Client: The target is the HTH-type transcriptional regulator NsrR from Alphaproteobacteria.

Target sequence: MKITQFTDFSIRLLIYLSRHRDRVVTVREVAEYYDISAEHLKKIVRSLADLGHVQTVRGKHGGLRLGREPRDIALGHLFRQQENLALLPCHEPCDTCPIVECKLRSLVDNALMAFLAVFDGKTLADVI

Starting minibinder: QRSRGLSRKERRLLRHLEYVARSDESNENKARKYELYATIGLQQGYGVSDALLRVLDEALDRVATTPAARRAAAEAKRQVRALRAEHRRAARR

This is the structural model for those sequences.
């Protein structure tokens, strides 16, 4: 189990924007700050803007700003938006396992709930 | 009648929910597992239809028996609806 780069950089972008709320921030400056590809960051921006966490500002002085207050960006919800929680093949729709009452799946599901529980009740404000 | 209008994959998900319902887990944990399964369904592209959403709401109402379980059930309903709406918007684009 591994948190994706997409989620990691999503959170890093949100932290950066939270710390620079007094101005519009460019994709270039964030990409340089974290040493990540601008192309990858643009995909992250698109995703977070679709979710309402980032606001894009058009024009020659355009760029990025936070789309919600940090206290309104729930980290547990963000993980659900960004991470694939199908850890077992039997979570996937194409799986053929006939067992429905599976103690292994139950244990894995408990582990997933415990992971999410750490972030449920936490917001971006808790990590800035 | 609960399975009426459900896809084959939603019916598979329903069987997992029924197993959780019969378990001896706390009602708070049951509510969290119902939300987890709905989240996975949305992520895996078989969605949460209106029919399955009604089944989930009824299951969540049945476990909302203590203050902790009521809070978990209410949060589960909010999370499922938010994620479902997001997935439906993405599908229309």
């Amino acid at each position: 189990m591994k948190i994706t780069q997409f989620t990691d950089f999503s959170i890093r972008l949100l932290i950066y924007l939270s710390r620079h709320r007094d101005r519009v921030v460019t994709v270039r400056e964030v990409a340089e700050y974290y040493d990540i590809s601008a192309e990858h960051l643009k995909k992250i921006v698109r995703s977070l803007a679709d979710l309402g966490h980032v606001q894009t500002v058009r024009g020659k002085h355009g760029g990025l700003r936070l789309g919600r207050e940090p206290r309104d960006i729930a980290l547990g919800h963000l993980f659900r938006q960004q991470e694939n929680l199908a850890l077992l093949p039997c979570h996937e729709p194409c799986d053929t396992c006939p067992i429905v009452e599976c103690k292994l799946r139950s244990l894995v599901d408990n582990a997933l709930m415990a992971f999410l529980a750490v972030f449920d009740g936490k917001t971006l404000a808790d990590v800035i | 009648q609960r399975s009426r209008g459900l896809s084959r994959k939603e019916r598979r998900l329903l069987r997992h929910l029924e197993y959780v319902a019969r378990s001896d887990e706390s009602n708070e944990n049951k509510a969290r597992k119902y939300e987890l399964y709905a989240t996975i369904g949305l992520q895996q592209g078989y969605g949460v239809s209106d029919a399955l959403l009604r089944v989930l709401d009824e299951a969540l109402d049945r476990v909302a028996t203590t203050p902790a379980a009521r809070r978990a059930a209410a949060e589960a309903k909010r999370q499922v609806r938010a994620l479902r709406a997001e997935h439906r918007r993405a599908a229309r684009r």

Consultant: All the structures and binding outcomes here are computed, and none is measured.

Client: What does Ile40Met do in the binder's second helix?

Consultant: Computed binding stays about level, so the starting design remains the baseline, the best so far. Methionine lies against the target's Leu85 and His91 just as isoleucine does, which suggests that either nonpolar side chain suits this patch.

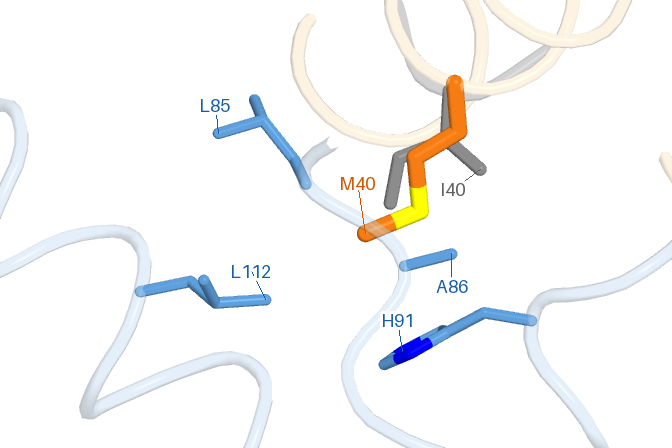
Ile40Met, with the old side chain in gray, the new one in orange, and target Leu85, Ala86, His91 and Leu112 in blue. In every panel, a dashed line is a polar contact in that particular model; a bond that most other predictions lack is treated as absent in the text.

Client: How about Leu36Arg and Gln44Ile in helix 2, with Leu83Tyr in helix 4?

Consultant: Predicted affinity falls sharply, and all three are dropped. In the baseline, binder Leu36 meets target Asp109 and Leu112, binder Gln44 hydrogen-bonds to target Asn84, and binder Leu83 rests against target His77, Arg80 and Gln81. The new design cannot be placed reliably on the target, so its contacts are unknown and no single substitution can be blamed.

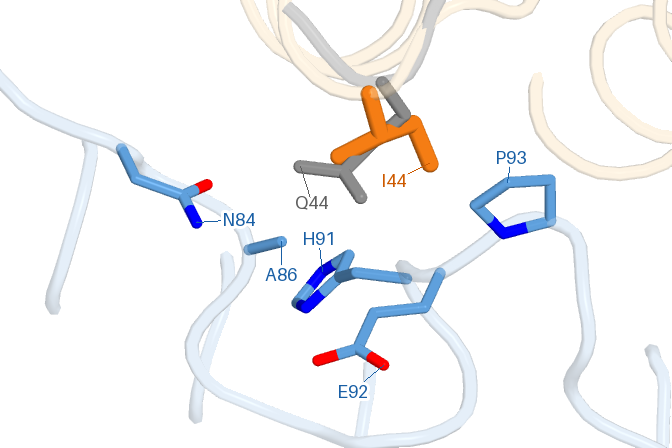
Gln44Ile, laid onto the earlier design's pose, with target Asn84, Ala86, His91, Glu92 and Pro93.

Client: And Arg12His, in helix 1?

Consultant: The predicted effect is neutral, and the baseline stands. Arginine forms a salt bridge with target Asp95 and a hydrogen bond to the Cys97 backbone, while histidine only grazes target Cys90. Arginine also sits near the target's positive Arg105, so repulsion may offset some of its benefit.

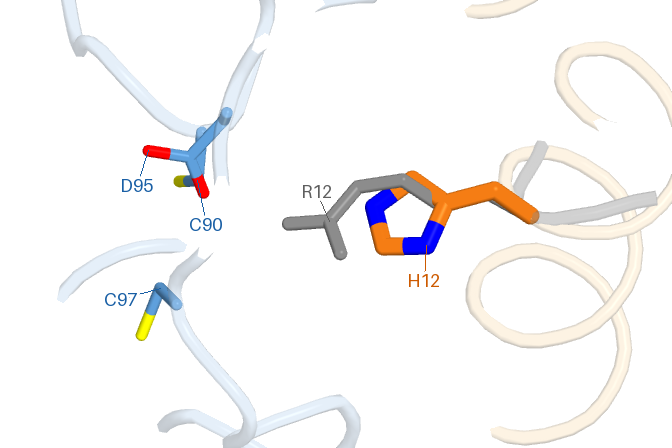
Arg12His beside target Cys90, Asp95 and Cys97.

Client: What happens with Arg22Tyr, further along that helix?

Consultant: It comes out even in the prediction and is not kept. The salt bridge to target Glu101 disappears, and tyrosine finds no lasting partner. That ion pair seems to contribute little, as is common when water competes for the charges.

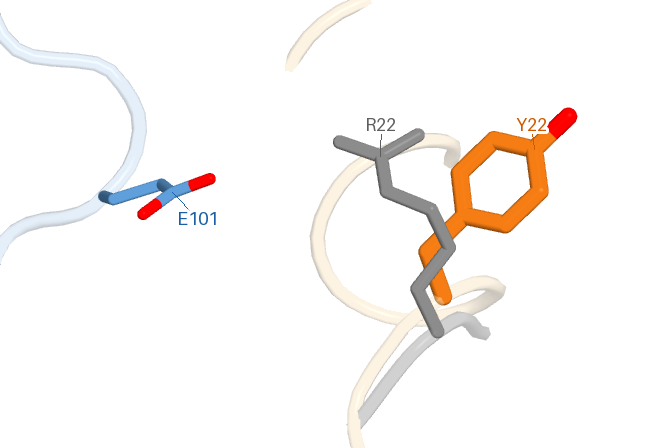
Arg22Tyr with target Glu101.

Client: How does Tyr37Asp fare in helix 2?

Consultant: Predicted affinity is about unchanged, so tyrosine stays. Tyrosine touches and hydrogen-bonds to target Asp109. Aspartate instead pairs with target Arg105 but brings its negative charge close to Asp109, and the attraction and repulsion may roughly cancel.

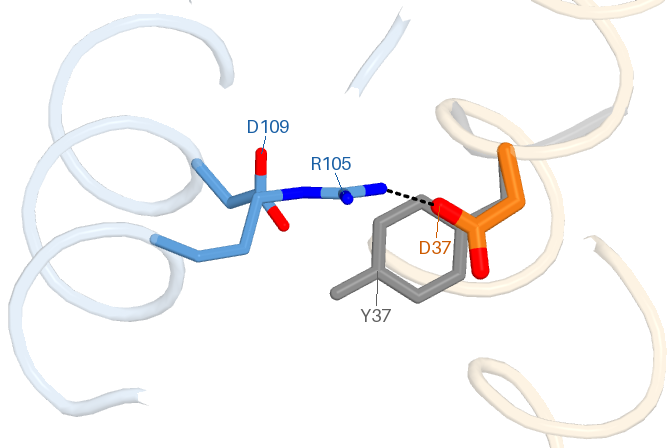
Tyr37Asp near target Arg105 and Asp109.

Client: What about Arg12Lys in helix 1?

Consultant: The calculation has no real preference, and arginine remains. Lysine keeps the positive charge but replaces arginine's contacts with a hydrogen bond to the backbone of target Asp95. Together with the histidine result, this suggests the salt bridge here is dispensable.

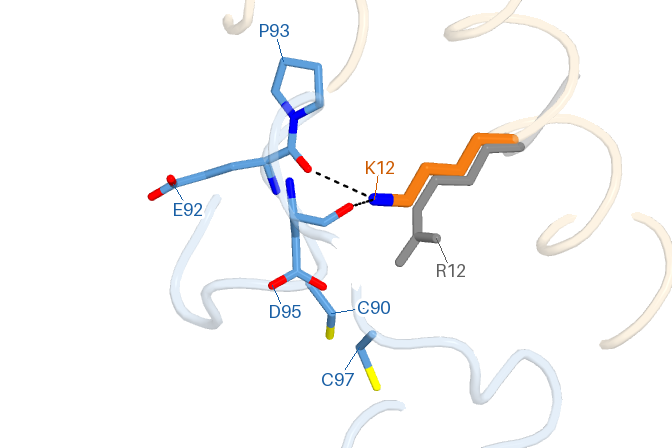
Arg12Lys with target Cys90, Glu92, Pro93, Asp95 and Cys97.

Client: And Ile40Leu in helix 2?

Consultant: Computed binding holds steady, leaving isoleucine in place. Leucine retains the contacts with target Leu85 and His91 and also reaches Ala86, which binder Gln44 stops touching. The patch appears to accept several nonpolar shapes of similar size.

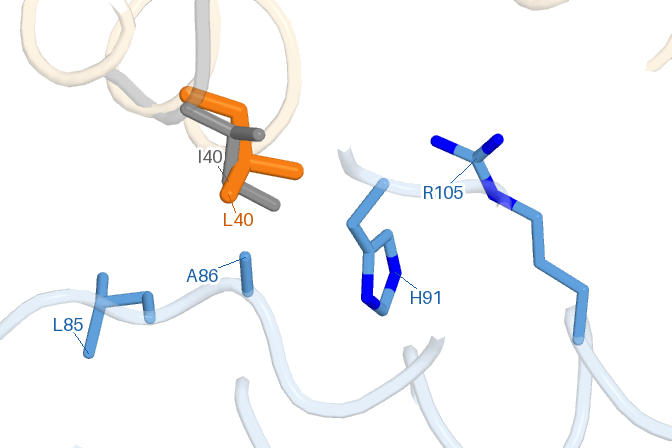
Ile40Leu among target Leu85, Ala86, His91 and Arg105.

Client: What does His16Gly do in helix 1?

Consultant: Computed binding goes down, so the baseline keeps histidine. That residue lies against target Val100 and Arg105, hydrogen-bonding to Arg105 and to the Val100 backbone. Glycine has no side chain to do this, and neighboring binder Arg15 loses touch with Val100 too. The lost contacts probably matter, and glycine may also loosen the helix.

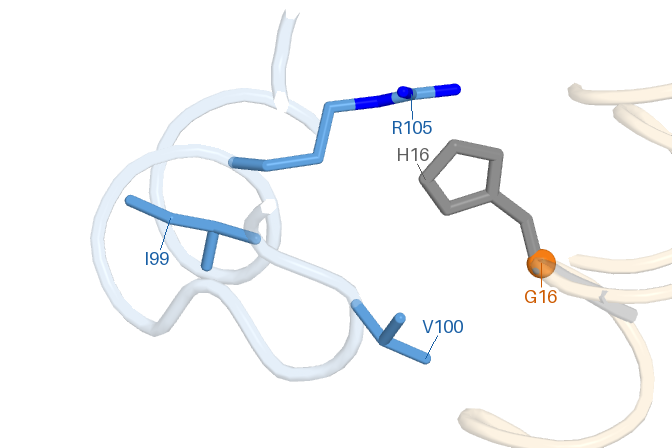
His16Gly beside target Ile99, Val100 and Arg105.

Client: How about Glu86Tyr in helix 4?

Consultant: It ties with the baseline in the prediction and is set aside. Tyrosine still leans on target Leu51 and Gln81 but gives up glutamate's hydrogen bonds to target His77 and Gln81. Either those bonds add little or the ring makes up for them.

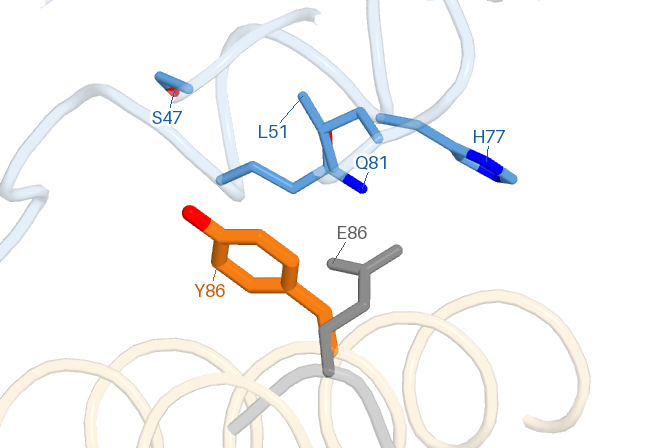
Glu86Tyr with target Ser47, Leu51, His77 and Gln81.

Client: And Arg15Gln in helix 1?

Consultant: Predicted affinity hardly moves, and the baseline is unchanged. Arginine rests against target Val100, whereas the shorter glutamine makes no consistent contact. This looks like a minor part of the interface.

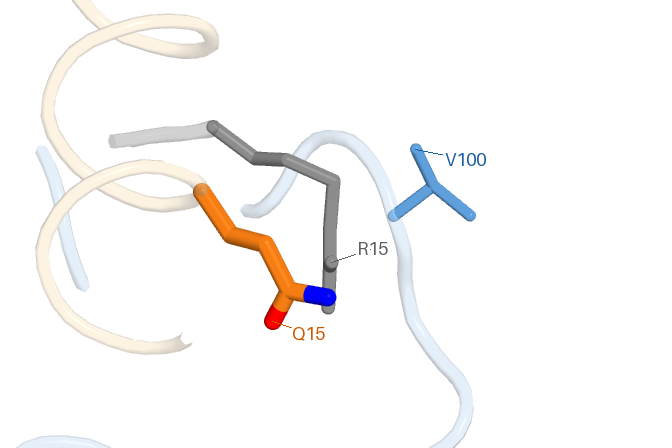
Arg15Gln near target Val100.

Client: What comes of combining Tyr19Trp in helix 1, Lys33Arg in helix 2 and His87Phe in helix 4?

Consultant: This design comes out ahead in the prediction and becomes the baseline. Tryptophan touches target Glu101 as tyrosine does. Arginine keeps lysine's contacts with target Asn110 and Met113, trading a hydrogen bond to Ser106 for a salt bridge with Asp109. Phenylalanine settles against target Gln81, where histidine has no stable contact. The new ion pair and ring contact are both plausible contributors, but this design cannot separate them.

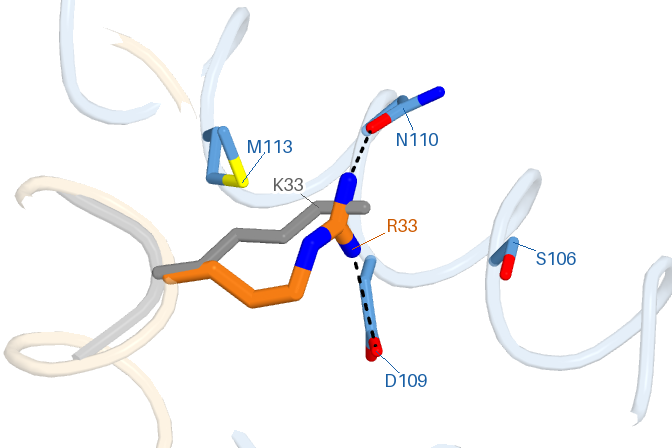
Lys33Arg with target Ser106, Asp109, Asn110 and Met113.

Client: What about Gln79Met in helix 4?

Consultant: Predicted affinity rises, and Met79 joins the baseline. Glutamine hydrogen-bonds to target His77 and touches Arg80, while methionine lies against both. A flexible nonpolar chain may be a better match for the histidine ring and the hydrocarbon stretch of the arginine.

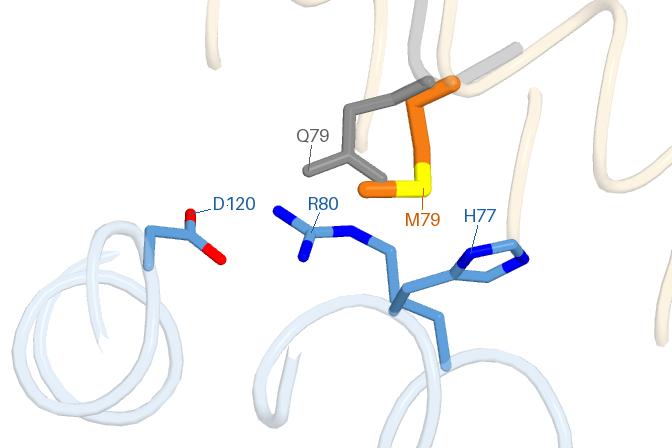
Gln79Met beside target His77, Arg80 and Asp120.

Client: And Gln44Arg in helix 2, with Ala69Gly and Met79Glu in helix 4?

Consultant: The combination is disfavored by the calculation and is not carried forward. Binder Arg44 swaps a hydrogen bond to target Asn84 for a salt bridge with Glu92. Binder Glu79 still touches target His77 and Arg80, adding a hydrogen bond and a salt bridge respectively. Binder position 69 has no regular target contact either way. These contacts don't explain the loss. Stripping water from the new charges or putting glycine in a helix could be costly, but neither is isolated.

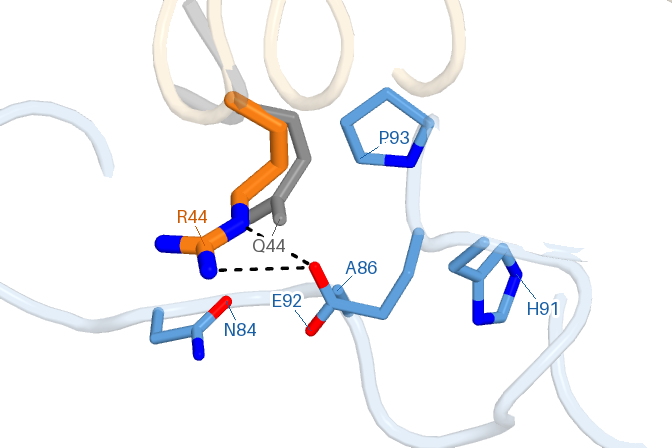
Gln44Arg among target Asn84, Ala86, His91, Glu92 and Pro93.

Client: How does Ile40Glu fare in helix 2?

Consultant: Computed binding goes down steeply, so isoleucine stays. Glutamate still touches target His91 and gains a salt bridge with Arg105, but it loses Leu85 and sits near the negative Asp109. Binder His16 also loses its hold on Arg105. Since methionine and leucine are tolerated, the likely problem is a charge in a spot suited to nonpolar side chains.

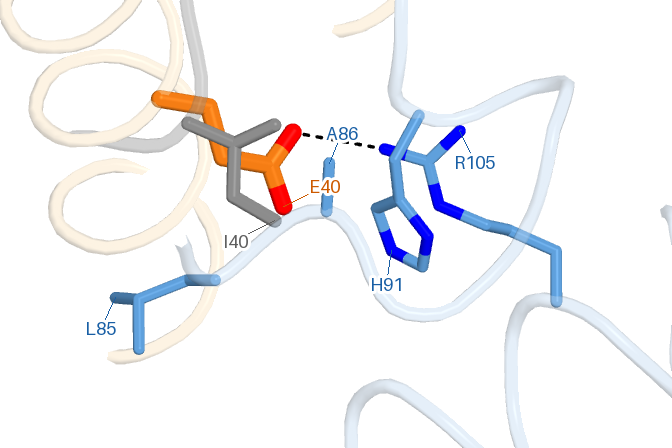
Ile40Glu with target Leu85, Ala86, His91 and Arg105.

Client: What does the reversal Trp19Tyr do in helix 1?

Consultant: The predicted effect is negligible, and tryptophan is retained. Either ring rests against target Glu101. This suggests that the earlier triple substitution owes its gain to Lys33Arg, His87Phe or both.

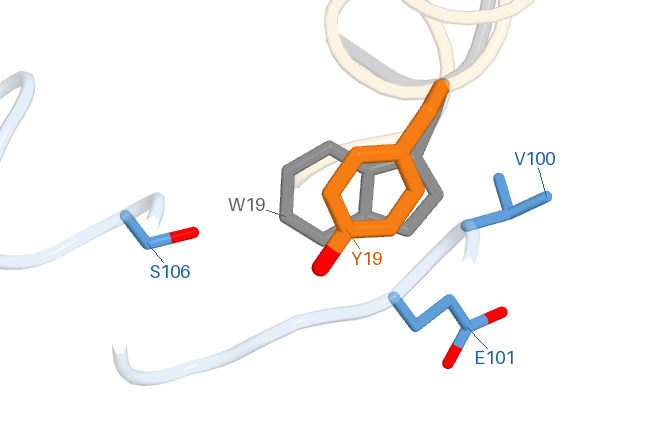
Trp19Tyr near target Val100, Glu101 and Ser106.

Client: And His16Tyr in the same helix?

Consultant: It is favored by the calculation and enters the baseline. Tyrosine stays against target Val100 and Arg105, but its hydrogen bonds go to Asp109 and the Ser106 backbone instead. Binder Trp19 also gains contact with target Cys102 and Lys103, while binder Arg12 loses its bridge to target Asp95. The longer, hydroxyl-tipped side chain seems to reach new partners while preserving the ring contacts.

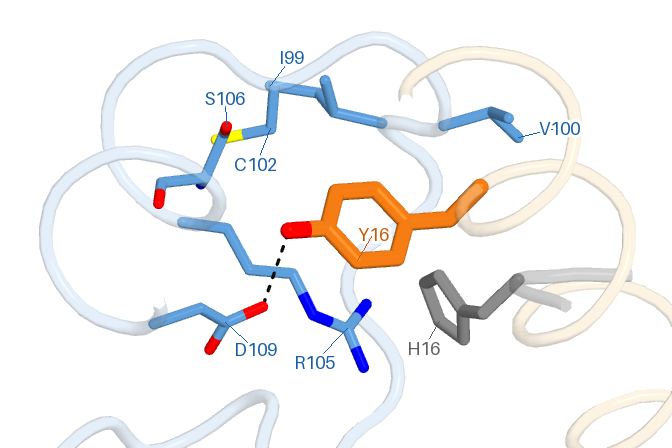
His16Tyr with target Val100, Arg105, Ser106 and Asp109.

Client: What about Val20Thr, a helical turn away?

Consultant: The predicted effect is negative, so valine stays. Valine only brushes target Ser106, and threonine has no persistent contact. However, binder Tyr16 loses its links to target Val100, Ser106 and Asp109, hydrogen-bonding to Arg105 instead. Valine may therefore help by positioning that ring.

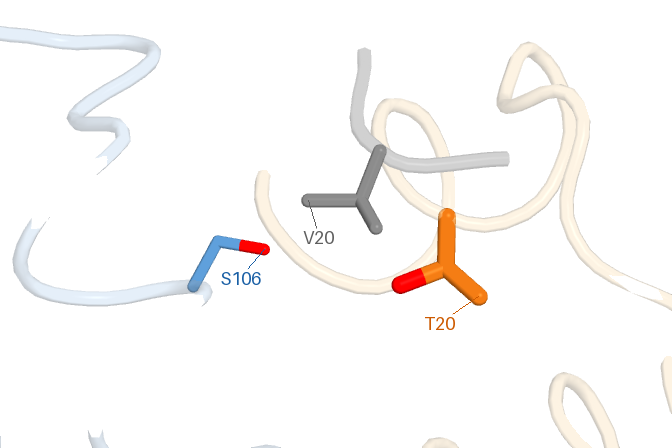
Val20Thr beside target Ser106.

Client: How does Arg32Ile do in helix 2?

Consultant: It comes out behind in the prediction and is dropped. Both side chains touch target Met113, so the local contact doesn't explain it. Elsewhere, binder Tyr16 again trades its hydrogen bonds to target Ser106 and Asp109 for one to Arg105, and binder Trp19 loses a hydrogen bond to target Glu101. The cost may be indirect.

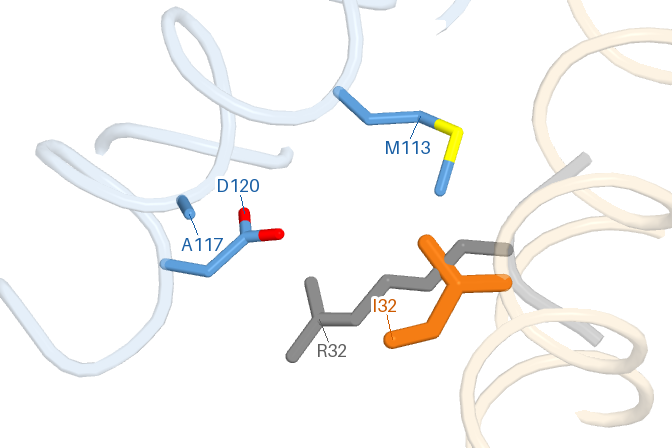
Arg32Ile with target Met113, Ala117 and Asp120.

Client: And Tyr16His and Trp19Tyr in helix 1, with Glu86Asp in helix 4?

Consultant: Predicted affinity falls, and the baseline stands. Histidine hydrogen-bonds to target Arg105 in place of Ser106 and Asp109. Binder Tyr19 touches target Val100 and Glu101 but lacks tryptophan's hydrogen bond and its reach to Cys102 and Lys103. Aspartate keeps glutamate's partners. Undoing His16Tyr is a likely contributor, given its effect alone, though the other substitutions may share the cost.

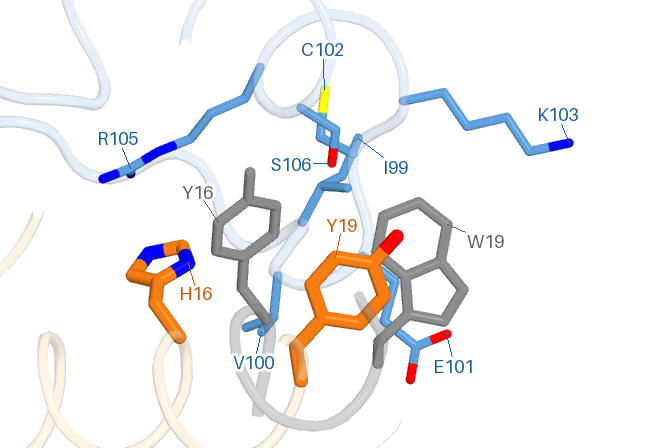
Tyr16His and Trp19Tyr with target Val100, Glu101, Cys102, Lys103, Arg105 and Ser106.

Client: Which design is best overall?

Consultant: The one carrying His16Tyr, Tyr19Trp, Lys33Arg, Gln79Met and His87Phe. It comes out far ahead of the start in the prediction, and its interface is modelled with confidence.

Its sequence: QRSRGLSRKERRLLRYLEWVARSDESNENKARRYELYATIGLQQGYGVSDALLRVLDEALDRVATTPAARRAAAEAKRMVRALRAEFRRAARR

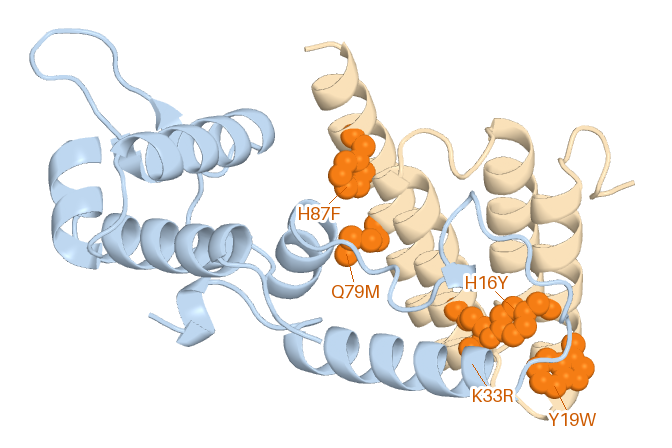
The whole final complex, with the target in pale blue, the binder in pale orange and the side chains that differ from the start as orange spheres.

Client: So what does this target want from a binder?

Consultant: In helix 1, the predictions favor tyrosine at position 16, with its ring against target Val100 and Arg105 and hydrogen bonds to Ser106 and Asp109. Binder Trp19 covers target Glu101 to Lys103, although tyrosine does as well there when position 16 is histidine.

In helix 2, they favor a nonpolar side chain at 40 against target Leu85 and His91, whether isoleucine, leucine or methionine. In helix 4, they prefer methionine to glutamine at 79, across target His77 and Arg80. Binder Arg33, paired with target Asp109, and binder Phe87, against target Gln81, belong to a favored combination, though their separate shares are unknown. Binder positions 12, 15, 22, 37 and 86 tolerate the single substitutions tried.

The predictions argue against glycine at 16, glutamate at 40, threonine at 20 and isoleucine at 32, the latter two perhaps because they disturb Tyr16. They also caution against adding salt bridges for their own sake, since several designs gain one while computed binding stays level or goes down.